# Side-chain changes in a minibinder for a DUF1795 protein

The starting design is a 65-residue minibinder modelled against a DUF1795 domain-containing protein from Halobacteriales.

Target sequence: MDAPEDGGVRLLDRQTFEPVVTAETGHDAPVEDLRPGYLVDADLDWTRPEPTVQSLSVRRPTLYVFADGVEPMFEAARETWTDARAAGDSMNSRVTRNTDNEVNGVLYVFAEDPTNGTFEAFRDGTRPLEPLVDRVNEREGATSREVFVLRPEGGEFVVVTIALQKGGQFADTLRETYDASRPSEPLE

Starting binder sequence: MSKNNPYMSREFAREYKRAIAAASRPSTFLGIEDGYYVYRDRDGRIRYIPEEELNKRTLFVYPRR

A model of the two together, with the target as the first chain:
Amino acid sequence: MDAPEDGGVRLLDRQTFEPVVTAETGHDAPVEDLRPGYLVDADLDWTRPEPTVQSLSVRRPTLYVFADGVEPMFEAARETWTDARAAGDSMNSRVTRNTDNEVNGVLYVFAEDPTNGTFEAFRDGTRPLEPLVDRVNEREGATSREVFVLRPEGGEFVVVTIALQKGGQFADTLRETYDASRPSEPLE
Amino acid sequence: MSKNNPYMSREFAREYKRAIAAASRPSTFLGIEDGYYVYRDRDGRIRYIPEEELNKRTLFVYPRR
Repeated sequence: MDAPEDGGVRLLDRQTFEPVVTAETGHDAPVEDLRPGYLVDADLDWTRPEPTVQSLSVRRPTLYVFADGVEPMFEAARETWTDARAAGDSMNSRVTRNTDNEVNGVLYVFAEDPTNGTFEAFRDGTRPLEPLVDRVNEREGATSREVFVLRPEGGEFVVVTIALQKGGQFADTLRETYDASRPSEPLE
Repeated sequence: MSKNNPYMSREFAREYKRAIAAASRPSTFLGIEDGYYVYRDRDGRIRYIPEEELNKRTLFVYPRR
């Protein structure tokens, strides 16, 4: 009944980019409280090929959101993609601003690849989100963010939007627009 | 915003495309030798990790599927 997650926790090693899928049970740490986007320090036990998690510490509680088939795609993202397509480019970026003309986010657009699946690659971790987030942190200060990976209905392009303020108004607006409630975060 | 977006340049776009290409060749576990995990990293280099360091990791959390 309560198998809140089918299978083990999916993790991506920061240094090697090797995926690690843990055992479903047997953890000494509260793995059910992990959220996509968290950067964690973990002690793993490899008695089995699917390791168990012995301890966790959240180093940075950035949140990732993945949503496919969204409608409508917000205007700034559509305009940024239109500009890329007109220029013959496969990617583009724009800052976003609130009504007071203050920067509240950074968005990137990427051409979808029907053969390899750009959205799927972001979701798997095989197409790295982290260099995009790192570039924002370099310029805006290193802190946790909310990152939204969105593919519109029709699937021409994928958007990665980084809301500068975790829990801020822009992140709230995106979550409301795309029906992606912010999760509880017992470990933060 | 101006065309001088600090979050995008031709150089960054090329670097990111190279990172994607490297990441599309994930590390491959090759075996265990004398207490070391041996793997081929995404750049094609052979790397050795002490078994103890395999237990202590810094990791990103991703969705299930």

The binder sits on two neighboring surfaces. Its last strand, around R57 to Y62, makes backbone hydrogen bonds with target residues R10 to R14 and G37 to A42. Its early loop and first helix lay Y7, M8, F12 and Y16 across a patch that includes target M91, Y108, L132 and R135.

All structures and binding outcomes here come from computation, not experiment. Each step alters the best design so far, called the reference, and is compared with it.

## Step 1: Y62Q

Binder Y62, on the last strand, hydrogen-bonds to target E130 and the R10 backbone, and touches L12, Y64 and R123 to G125. With glutamine, predicted affinity is higher, and the change is kept. Q62 retains those hydrogen bonds and adds bonds to target R10 and the G125 backbone. A flexible amide, able to both donate and accept, probably suits this polar site better than a ring.

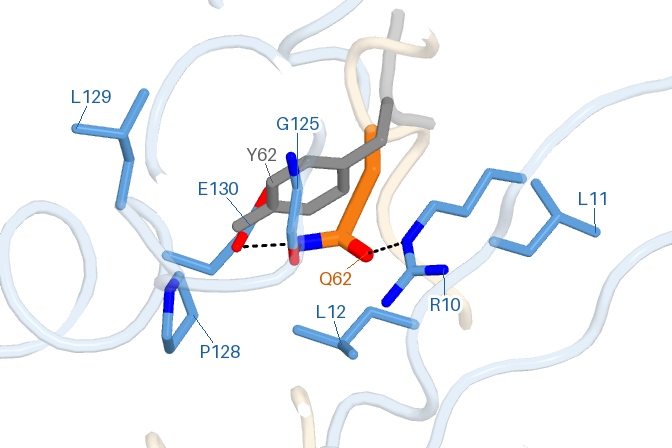
Y62Q near target R10, G125 and E130, with the old side chain gray, the new one orange and target residues blue. These views use one predicted model apiece and draw its polar contacts as dashes; the text goes by what most predictions agree on, which may be fewer bonds.

## Step 2: S27P+N55K

Binder loop residue S27 only grazes target P19, while N55, in the second helix, shares a backbone hydrogen bond with target L44. The pair is computed to be favorable and joins the reference. P27 now rests against target E18, and K55 keeps the backbone bond. Proline may steady the loop, but neither change can be credited alone.

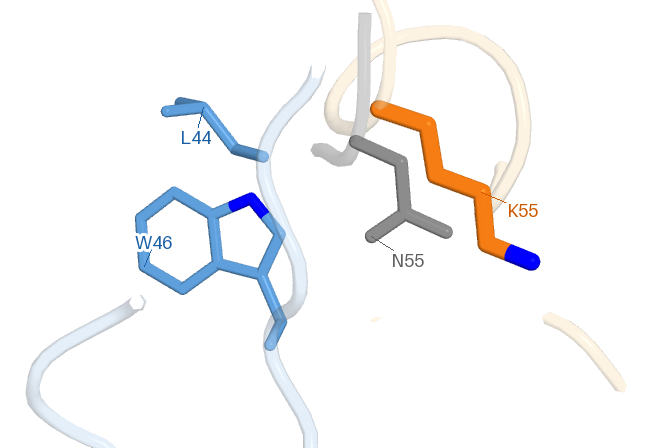
N55K beside target L44 and W46.

## Step 3: F60Y

Binder F60 pairs with the backbone of target L12 and lies against R14, L39 and E130. Tyrosine leaves predicted affinity about the same, so F60 stays. The added hydroxyl allows hydrogen bonds to target R14 and D134, which may merely repay the cost of removing water from these groups.

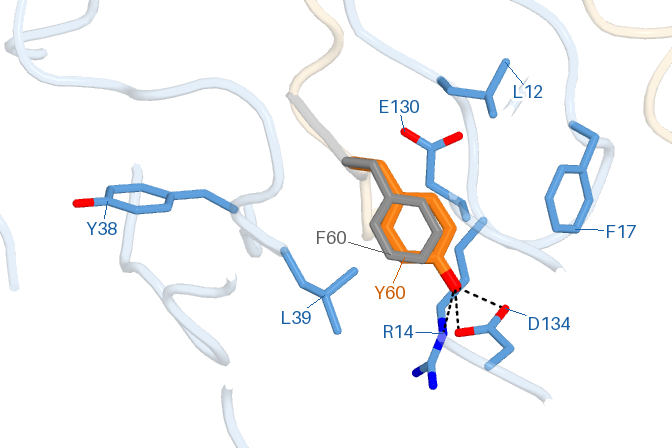
F60Y among target L12, R14, L39 and D134.

## Step 4: P63V

Just past the strand, binder P63 touches target P36, Y64, F66 and R123. The predicted effect of valine is neutral, and the reference stands. V63 instead contacts target D124 and R10, making a backbone hydrogen bond with the latter, apparently an even trade.

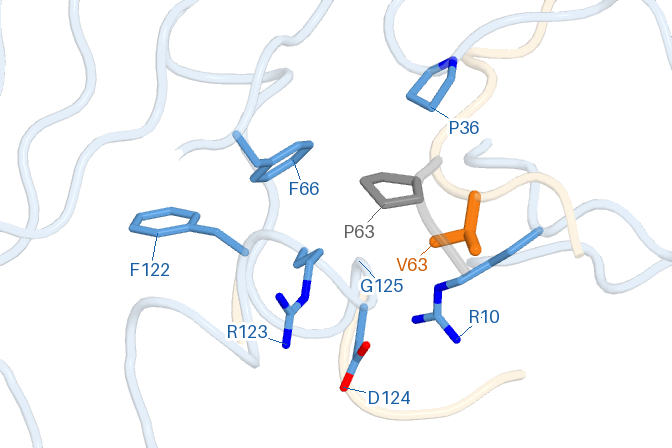
P63V with target R10, P36, F66 and D124.

## Step 5: R57Y

Binder R57 forms a salt bridge with target D13, pairs with the A42 backbone and touches L44. For tyrosine the predicted effect is negative, so arginine is retained. Y57 keeps the backbone pairing and gains a hydrogen bond to target W46, but the salt bridge disappears. The lost charge pairing is the likely cost.

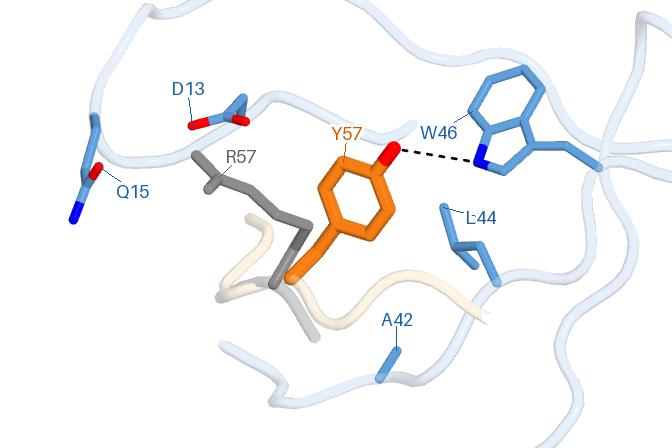
R57Y near target D13, A42, L44 and W46.

## Step 6: M8Y

Binder loop residue M8 lies across target M91, N92, S93 and Y108. Tyrosine is computed to make little difference and is not adopted. It hydrogen-bonds to the target M91 backbone but loses touch with Y108, and the two may offset each other.

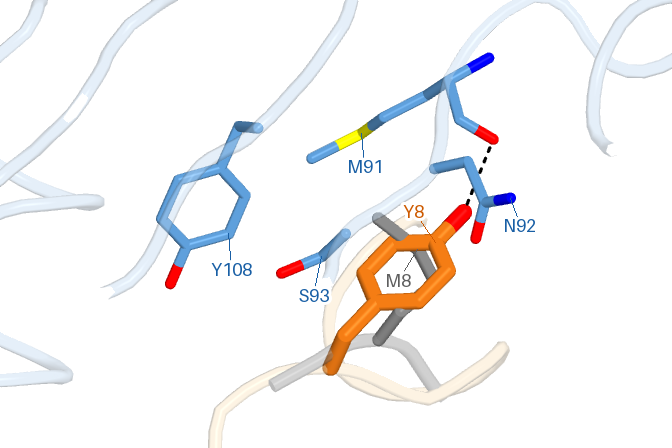
M8Y beside target M91, N92, S93 and Y108.

## Step 7: K56R+T58F

On the binder's last strand, K56 forms a salt bridge with target D43, while T58 hydrogen-bonds to target D41, R59 and the R14 backbone. Predicted affinity is lower for the pair, and both are dropped. R56 hardly reaches D43, and F58 keeps the backbone bond but, lacking a hydroxyl, loses those to D41 and R59. Either loss of polar contact could be responsible.

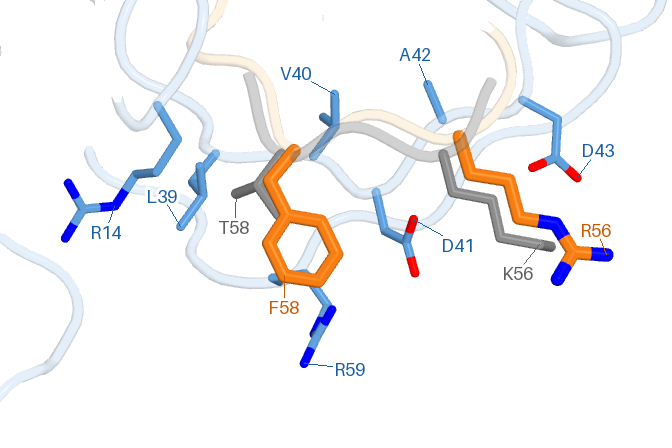
K56R+T58F with target R14, D41, D43 and R59.

## Step 8: L54A

Binder L54, in the second helix, leans on target W46 and makes a backbone hydrogen bond to it. Alanine is computed to be favorable and is carried forward. The hydrogen bond survives, and binder F29 and Y39 now contact W46. Trimming the side chain plausibly lets these rings close in on the tryptophan.

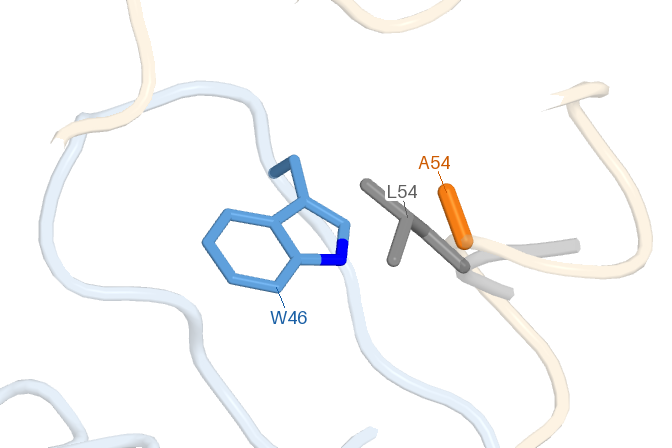
L54A beside target W46.

## Step 9: P6V

Binder loop residue P6 touches target R139 and hydrogen-bonds through its backbone to R135. Predicted affinity holds level with valine, and proline remains. V6 makes the same contacts, suggesting that they do not depend on the proline ring.

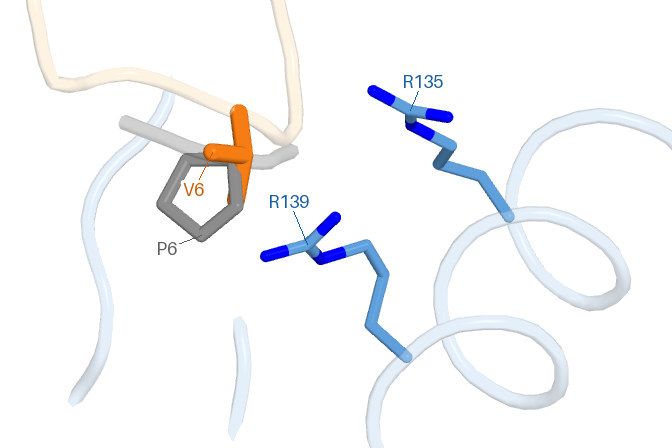
P6V near target R135 and R139.

## Step 10: A54M

Binder A54 meets target W46 through a backbone hydrogen bond. Methionine has a negative predicted effect and is set aside. M54 touches W46 itself, while binder F29 loses that contact. As with leucine, a larger side chain here seems to keep a more useful partner away.

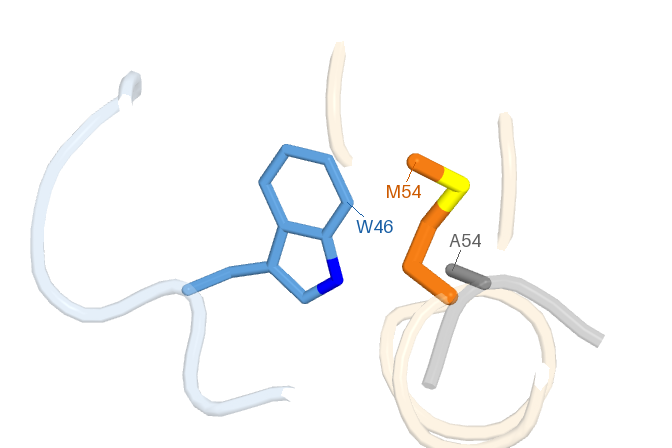
A54M beside target W46.

## Step 11: A23S

Binder A23, in the first helix, touches target P128 and makes backbone hydrogen bonds with R10 and F17. Serine is computed to be neutral, leaving the reference unchanged. The residue keeps the same contacts, and its hydroxyl finds no new target partner.

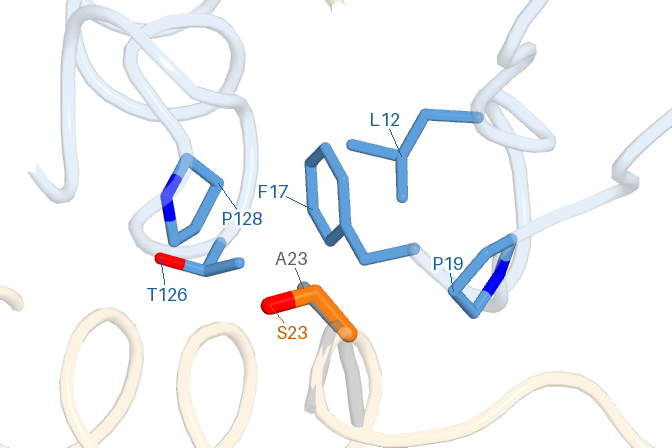
A23S near target F17 and P128.

## Step 12: I20V

In the same helix, binder I20 rests on target P128. Valine brings no clear shift in predicted affinity, so isoleucine stays. V20 still reaches P128, which suggests that the extra carbon contributes little.

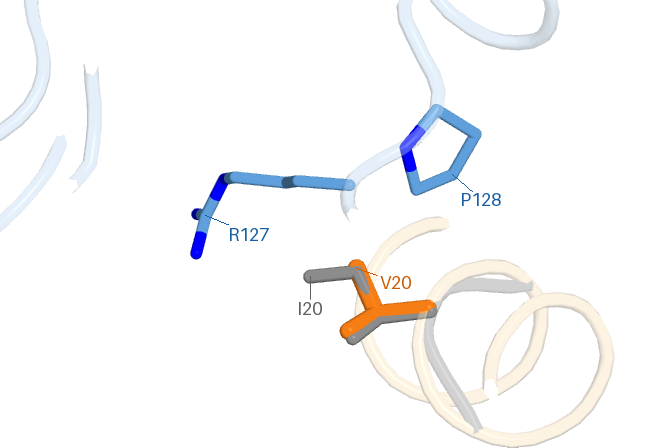
I20V beside target R127 and P128.

## Step 13: P63K

Binder P63 still sits against target P36, Y64, F66 and R123. With lysine the predicted effect is negligible, and the change is not kept. Like valine, K63 trades these neighbors for target R10 and D124, and it also forms a salt bridge with D124. An ion pair near the chain end may be too exposed to add much.

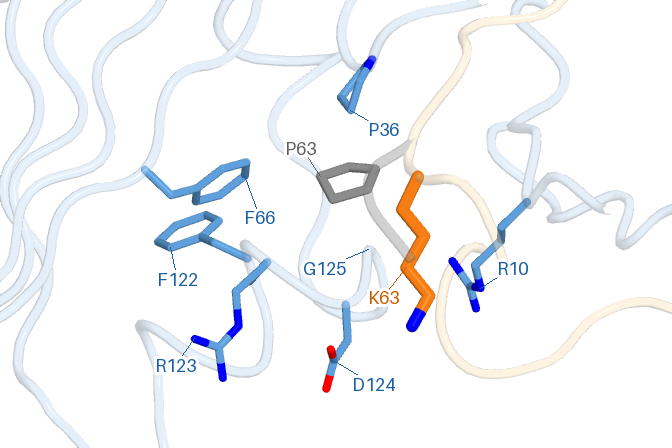
P63K with target R10, P36, F66 and D124.

## Step 14: N5Y

Binder loop residue N5 hydrogen-bonds to the backbone of target S93. Predicted affinity is essentially unchanged with tyrosine, and N5 is retained. Y5 bonds to target R139 instead, while binder M8 picks up a backbone bond to S93. The loop seems to exchange one set of contacts for a comparable one.

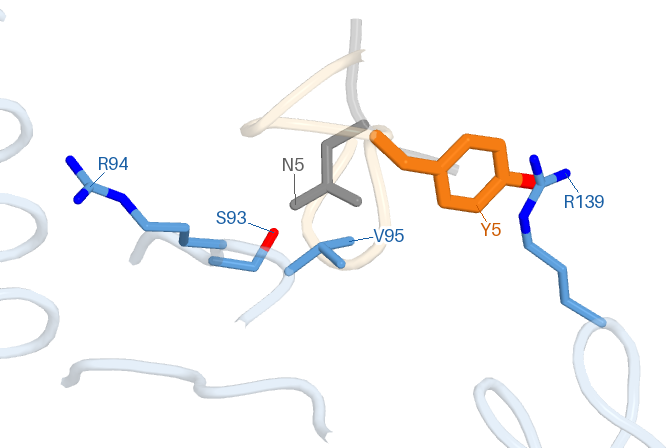
N5Y near target S93 and R139.

## Step 15: K56H

Binder K56 holds its salt bridge with target D43. Histidine is computed to be about equivalent, and the reference keeps lysine. H56 touches D43 and hydrogen-bonds to it, so a polar contact may serve here as well as a full charge.

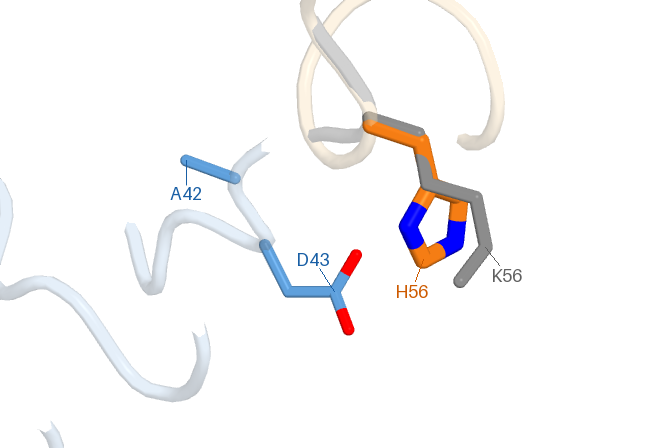
K56H beside target A42 and D43.

## Step 16: Q62Y

Binder Q62 hydrogen-bonds to target R10, E130 and the G125 backbone. Restoring tyrosine is computed to be unfavorable, so glutamine stays. The ring regains target Y64, R123 and D124 but gives up the extra bonds to R10 and G125. As in step 1, well-placed hydrogen bonds appear to outweigh broader contact.

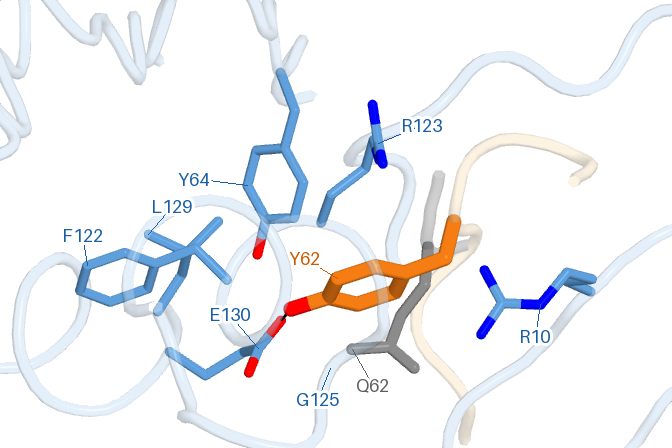
Q62Y among target R10, Y64, G125 and E130.

## The resulting design

The best design is the one reached in step 8, carrying S27P+L54A+N55K+Y62Q. Its predicted affinity is far higher than that of the start, and its interface is modelled with confidence.

Final binder sequence: MSKNNPYMSREFAREYKRAIAAASRPPTFLGIEDGYYVYRDRDGRIRYIPEEEAKKRTLFVQPRR

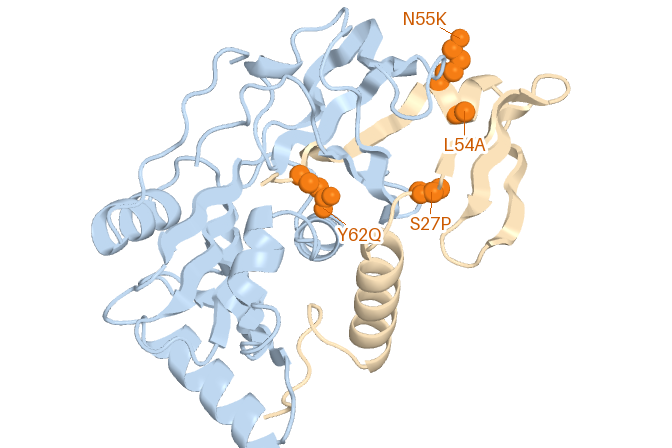
The whole final complex, with the target pale blue, the binder pale orange and side chains that differ from the start as orange spheres.

## What this target wants from a binder

The predictions favor a binder strand at positions 57 to 62 that pairs with the target backbone and matches its polar side chains. Position 57 suits arginine opposite target D13, and position 62 suits glutamine between target R10, G125 and E130. Tyrosine lowers predicted affinity at both. Polar contacts from binder 56 and 58 to target D43, D41 and R59 look worth preserving, although K56R and T58F were assessed only together.

Beside target W46, the predictions favor a small residue at binder 54 over leucine or methionine, probably to leave room for the binder's aromatic rings. Binder P27 and K55 are favored as a pair.

Binder Y7, F12, Y16, L59 and V61 supply much of the modelled hydrophobic contact, but none was varied, so their importance is inferred from structure alone. Binder positions 5, 6, 8, 20, 23, 60 and 63 tolerate the substitutions tried without predicted gain. A new contact does not by itself raise predicted affinity, and the changes to avoid are those that break the strand's polar pairings without replacement or crowd target W46.